# Recognizing an aromatic patch on a DNA methyltransferase-family domain

A tyrosine projects from a helix at this site, its ring offering a surface for packing and its hydroxyl a partner for hydrogen bonds. Other aromatic rings and several arginines surround it. The target is a methylated-DNA-[protein]-cysteine S-methyltransferase DNA binding domain-containing protein from Actinomycetota, and the binder is a 75-residue minibinder.

Target sequence: MASEGFFERVYEVVEQIPEGMVATYGQVALLAGRPRSARYVGYALHSNPRPGEIPCHRVVFADGHICEGFAFGGPDAQRELLLGEGVAFKDDMHVDLAACRWPAGL

Starting binder: SEARRRAENAAFVAQYEKDLQGFIDEPELREDFERVLPTLRKWAEEEKSELGKLVLELLDRMEKKYKAAKKKLAQ

The two are predicted to dock like this:
């Protein structure tokens, strides 16, 4: 049995991000065992087979920027999901990481 | 401006090719290539621009590389 592929490890990590918190792509890459593969985290989340169940909307860029190309309704959809979960925003496109960042792996 | 846009497109495509080569070369990523390819192709087709066309051409080349690598592993 080979280990799970990277995408499946990414999804397992993302499923652990609590409601009301966010993680960065680099943080997810680290926790998934490939700390230098943040770009491949992006590919995994874009291909998410179970949106909503795997809360890919909780993943943001290192500066808190939400994803302009968010696959499941664009940045407006990602922002509405995060606001509904109580995530604080600094502006329309940036979450307040200091307030809401998931501390795992830090 | 047209020259700038062309250069920006070329840089985007070059980074994309590097990423896609990683899917082919690295065992942990290789099995994910088949999942990601149709998603990227759909995006590129909906991108009604020169960039979208360049990406579709890239995807065709990388799919050929992937199939050749997969066939070699099956021997």
């Amino acid at each position: 049995m080979a280990s799970e592929g990277f995408f499946e490890r990414v999804y397992e990590v993302v499923e652990q991000i609590p409601e009301g918190m966010v993680a960065t792509y680099g943080q997810v890459a680290l926790l998934a065992g490939r700390p230098r593969s943040a770009r491949y985290v992006g590919y995994a989340l874009h291909s998410n087979p179970r949106p909503g169940e795997i809360p890919c909307h909780r993943v943001v860029f290192a500066d808190g920027h939400i994803c302009e190309g968010f696959a499941f309704g664009g940045p407006d959809a990602q922002r509405e999901l995060l606001l509904g979960e109580g995530v604080a925003f600094k502006d329309d496109m940036h979450v307040d990481l200091a307030a809401c960042r998931w501390p795992a792996g830090l | 401006s047209e020259a700038r846009r062309r250069a920006e497109n070329a840089a985007f495509v070059a980074q994309y090719e590097k990423d896609l080569q990683g899917f082919i070369d690295e065992p942990e990523l290789r099995e994910d290539f088949e999942r990601v390819l149709p998603t990227l192709r759909k995006w590129a087709e909906e991108e009604k621009s020169e960039l979208g066309k360049l990406v579709l051409e890239l995807l065709d080349r990388m799919e050929k590389k992937y199939k050749a690598a997969k066939k070699k592993l099956a021997q």

Nothing here is measured in a laboratory: structures and outcomes alike are computed. Every substitution is made in the binder and judged against the parent sequence, the best design up to that point.

## The loop between the helices

With Glu26→Phe, predicted binding gets far worse. In the parent sequence, this loop glutamate forms a salt bridge with the target's Arg34. The variant has no reliable docked position, plausibly because a neutral ring cannot replace the charge pairing. Glu26 stays.

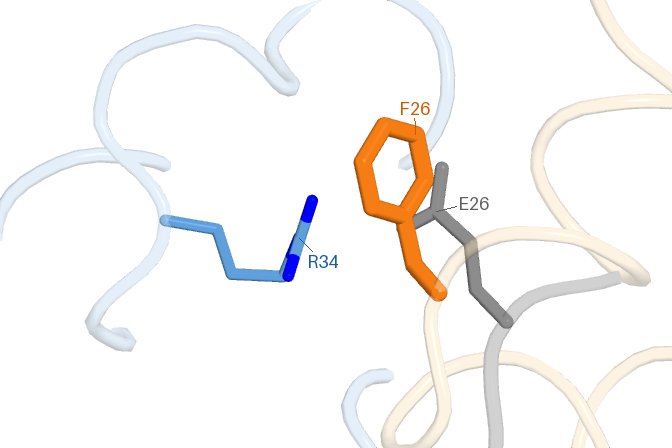
Glu26→Phe beside the target's Arg34, with the old side chain gray, the new one orange and target residues blue. In every panel, a dashed line is a polar contact in that particular model; the description keeps to bonds found in a majority of the models.

## The face of the second helix

Computed against the parent sequence, Arg35→Gln is strongly positive for binding. The arginine packs against the target's Phe7 and Ser47 and pairs with its Glu8. Glutamine gives up the salt bridge, keeps the Phe7 contact and hydrogen-bonds to the target's Tyr11. A compact, neutral amide apparently suits this spot better than a long cation, and Gln35 is carried forward.

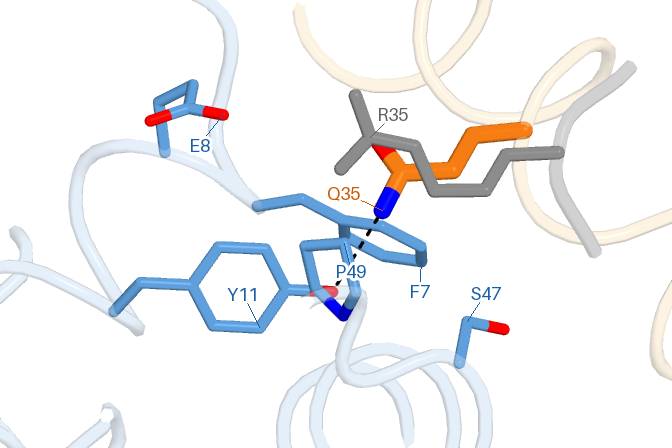
Arg35→Gln with the target's Phe7, Glu8, Tyr11, Ser47 and Pro49.

Against this new parent sequence, Asp32→Gly roughly ties on predicted affinity. The aspartate lies against the target's Phe7 and hydrogen-bonds to the backbone of Phe6 and Phe7, at the start of a target helix. Glycine only grazes Phe7, and the binder's Thr39 loses contact with the target's His46. The contacts do not explain why these losses cost so little. Asp32 is retained.

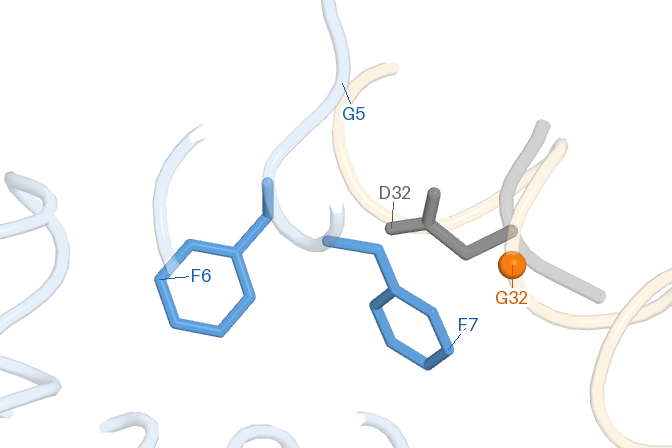
Asp32→Gly with the target's Gly5, Phe6 and Phe7.

The Val36→Phe variant's predicted affinity decreases. Both side chains pack against the target's Phe7 and Tyr43, so the ring finds no new partner. The binder's Thr39 gains a hydrogen bond to the target's Ser47, but its Leu40 comes away from Tyr43. The extra bulk may disturb the neighboring fit, and valine stays.

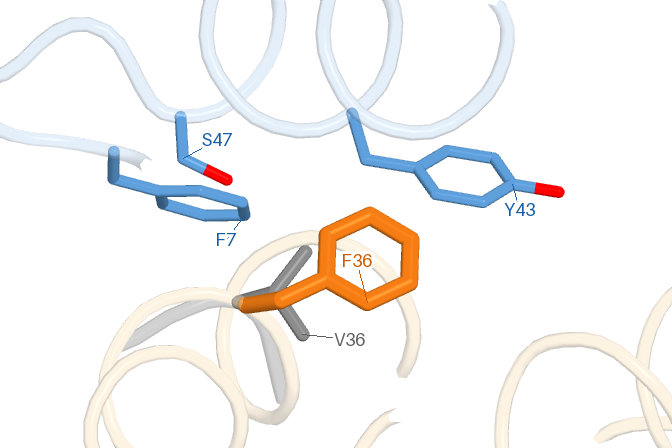
Val36→Phe among the target's Phe7, Tyr43 and Ser47.

There is reason to expect that Gln35→Asn makes binding much weaker. Shorter by one methylene, asparagine loses the contacts with the target's Phe7 and Tyr11 and merely brushes its Ser47. The binder's Thr39 also leaves the target's His46. The amide evidently needs glutamine's reach, so Gln35 remains.

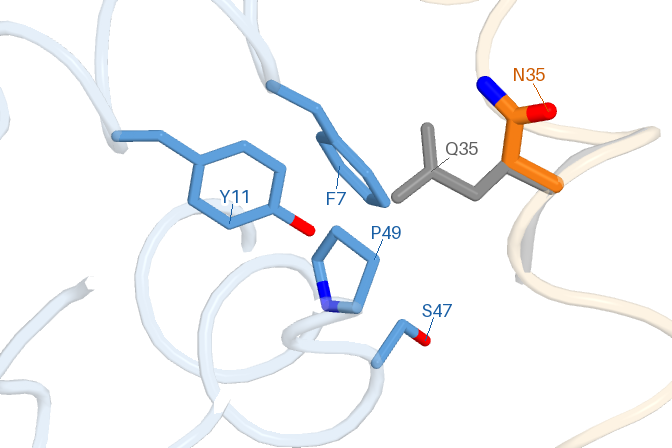
Gln35→Asn with the target's Phe7, Tyr11, Ser47 and Pro49.

## Where the two helices meet the aromatic patch

What Leu29→Tyr does to predicted binding is weaken it greatly. Leucine nestles among the target's Phe6, Arg34 and Tyr40, whereas the tyrosine variant cannot be placed with confidence. This niche seems to suit a moderately sized aliphatic group better than a rigid phenol. Leucine is kept.

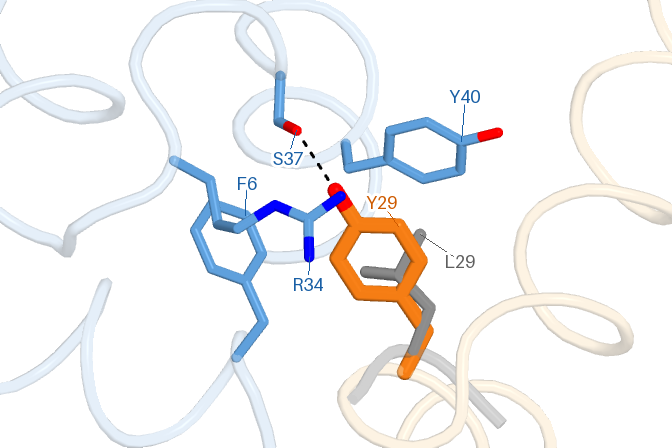
Leu29→Tyr with the target's Phe6, Arg34, Ser37 and Tyr40.

When it comes to Gln15→Leu/Lys18→Arg/Leu29→Lys, modelled binding gets far worse. In the parent sequence, Gln15 rests against the target's Arg39, Lys18 just reaches its Tyr40, and Leu29 fills the niche. No dependable complex emerges for the variant. A lysine beside the target's Arg34 could be repelled, but the three effects cannot be separated, and none of the substitutions is kept.

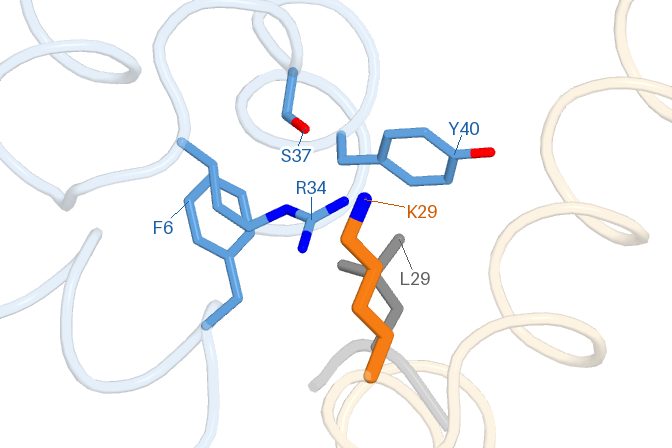
Leu29→Lys, with the variant laid onto the earlier design's pose, beside the target's Phe6, Arg34, Ser37 and Tyr40.

Set against the parent sequence, Tyr16→Ile/Phe23→Met/Thr39→Ser is computed to be positive for binding. Isoleucine scarcely reaches the target's Tyr43, against which Tyr16 packs. Methionine keeps phenylalanine's contacts with the target's Phe7 and Tyr40 but loses Tyr43. Where threonine simply packs against the target's His46, serine hydrogen-bonds to its side chain and backbone and touches Ser47.

Nearby, the binder's Gln35 now packs against Ser47 and its Trp43 against His46. A closer fit at this end may outweigh the lost aromatic packing, although no single substitution can be credited. All three are carried forward.

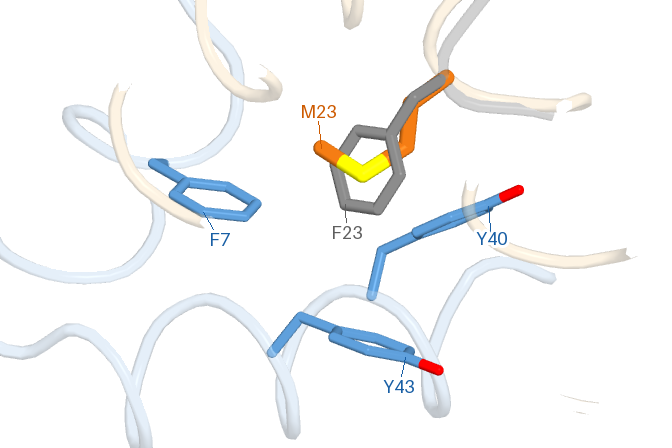
Phe23→Met with the target's Phe7, Tyr40 and Tyr43.

## The loop and the start of the second helix

Against the updated parent sequence, Glu26→Asp wins on predicted affinity. Both acids form a salt bridge with the target's Arg34, so the contacts alone do not account for the gain. The shorter side chain may hold the charge in place with less flexibility. Asp26 joins the parent sequence.

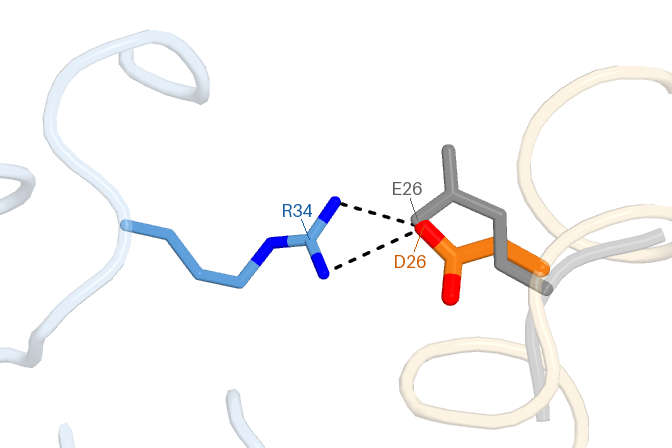
Glu26→Asp beside the target's Arg34.

In this background, the Asp32→Gly variant's predicted affinity is about maintained. Aspartate's hydrogen bonds to the backbone of the target's Phe6 and Phe7 again disappear. The binder's Met23 gains the target's Tyr43 and its Glu28 forms a backbone-to-backbone hydrogen bond with Phe6, while its Gln35 and Leu40 lose packing against Ser47 and Tyr43, respectively. These changes may offset one another, and Asp32 stays.

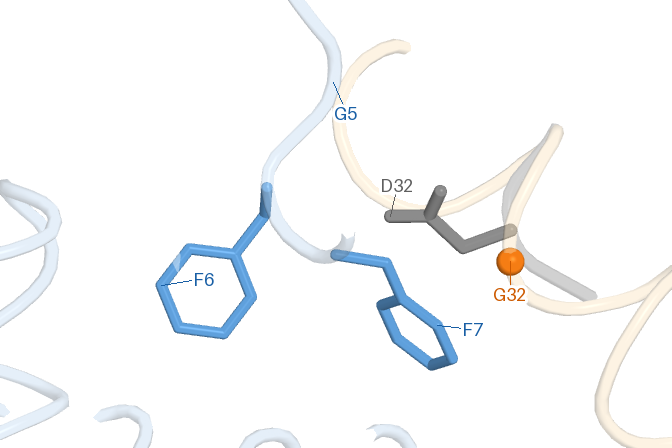
Asp32→Gly with the target's Gly5, Phe6 and Phe7.

Asp32→Leu is expected to make binding much weaker. Leucine trades the backbone hydrogen bonds for packing against the target's Phe7, Tyr40, Tyr43 and Ala44. Among other shifts, the binder's Met23 and Val36 lose Phe7, its Asp19 loses a hydrogen bond to Tyr40, and its Glu31 approaches the like-charged target Glu8. Since glycine is tolerated, crowding is a likelier cause than the missing aspartate bonds. Leucine is not adopted.

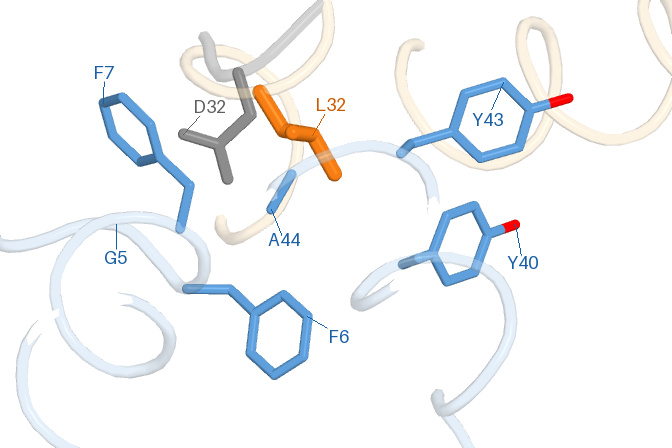
Asp32→Leu among the target's Gly5, Phe6, Phe7, Tyr40, Tyr43 and Ala44.

The predicted effect of Leu29→Asp is to weaken binding severely. Leucine's packing against the target's Phe6, Arg34 and Tyr40 gives way to an uncertain placement of the binder. Even with an arginine nearby, a short carboxylate is probably a poor substitute for a hydrophobic group between aromatic rings. Leu29 remains.

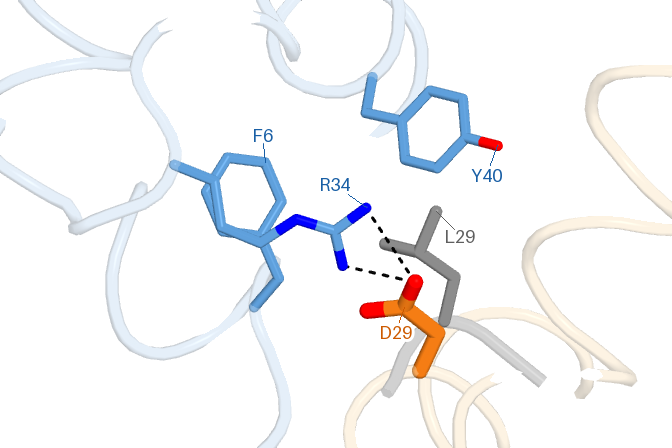
Leu29→Asp with the target's Phe6, Arg34 and Tyr40.

With Asp32→Val, predicted binding gets far worse, and no trustworthy arrangement is found. Valine would bring a branched, nonpolar group to the target backbone at Phe6 and Phe7, where aspartate makes hydrogen bonds. It may obstruct that polar surface in a way glycine does not. Aspartate is kept.

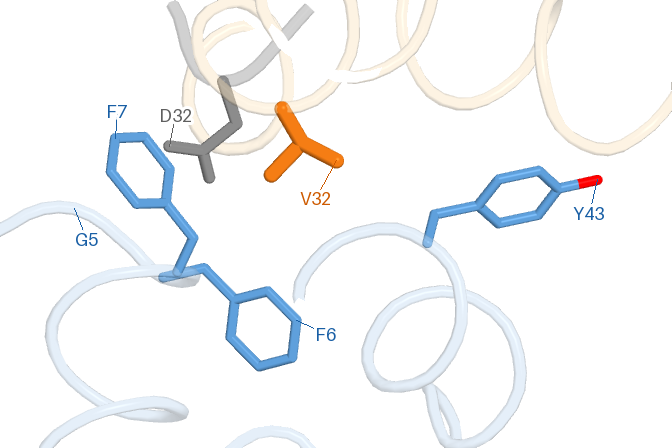
Asp32→Val with the target's Gly5, Phe6, Phe7 and Tyr43.

Compared with the parent sequence, Asp32→Ile is computed to be strongly negative for binding. The binder shifts, and isoleucine packs against the target's Phe6, Arg34 and Tyr40, the partners of Leu29 in the parent sequence. The binder's Glu28 and Glu31 make new polar contacts, but its Gln15, Asp19 and Met23 lose contacts with the target's Arg39, Tyr40 and Phe7, respectively. The shift suggests that hydrophobic bulk does not fit the aspartate's place, so Asp32 stays.

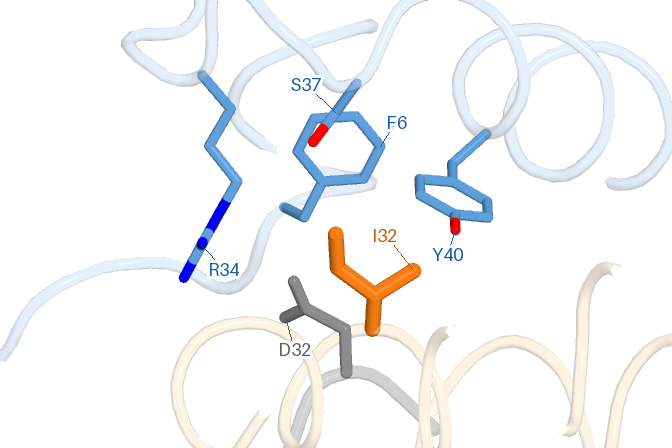
Asp32→Ile, with the old binder laid onto the new pose, beside the target's Phe6, Arg34, Ser37 and Tyr40.

## The face of the first helix

Against the parent sequence, Asp19→Tyr loses heavily on predicted affinity. The aspartate forms a salt bridge with the target's Arg39, both packs against and hydrogen-bonds to its Tyr43, and bonds through its own backbone to Tyr40. The variant has no convincing docked position, probably because a large, neutral ring cannot reproduce this compact network. Asp19 is retained.

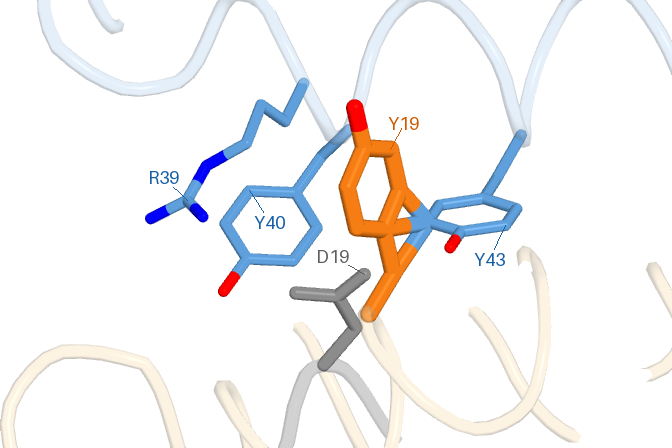
Asp19→Tyr with the target's Arg39, Tyr40 and Tyr43.

The Asp19→Glu/Met23→Tyr/Leu29→Phe variant's predicted affinity falls sharply, and its placement is unreliable. In the parent sequence, all three positions contact the target's Tyr40, and each substitution adds length or bulk. Crowding is plausible, but no one change can be blamed, and the parent sequence stands.

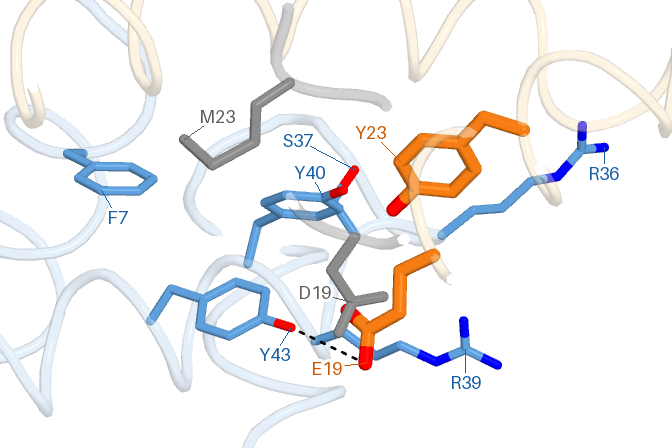
Asp19→Glu/Met23→Tyr with the target's Phe7, Arg36, Ser37, Arg39, Tyr40 and Tyr43.

## The whole interface

The best design carries Tyr16→Ile/Phe23→Met/Glu26→Asp/Arg35→Gln/Thr39→Ser. It is predicted to bind far better than the starting binder, with a confidently modelled interface.

Final binder: SEARRRAENAAFVAQIEKDLQGMIDDPELREDFEQVLPSLRKWAEEEKSELGKLVLELLDRMEKKYKAAKKKLAQ

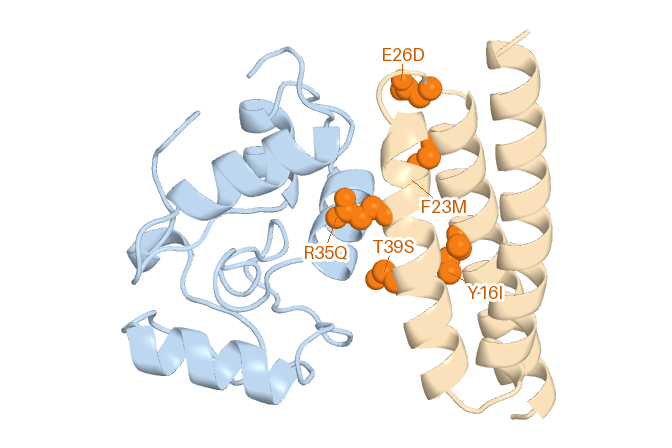
The final complex, with the target pale blue, the binder pale orange and side chains that differ from the start shown as orange spheres.

The predictions favor moderately sized hydrophobic side chains over the target's Phe6, Phe7, Tyr40 and Tyr43, supplied by the binder's Met23, Leu29, Val36 and Leu40. Around these, they favor short acids: the binder's Asp19 facing the target's Arg39 and Tyr43, and its Asp26 facing Arg34, with Glu28 also pairing with the target's Arg9 and Arg34.

Binder position 35 does best with glutamine, which reaches the target's Tyr11. The binder's Ser39 and Trp43 engage the target's His46, though the serine's benefit is seen only alongside Ile16 and Met23. Binder position 32 accepts aspartate or glycine.

The predictions argue against aromatic rings at binder positions 19, 26, 29 and 36, a charge at 29, branched hydrophobic groups at 32 and a shortened amide at 35.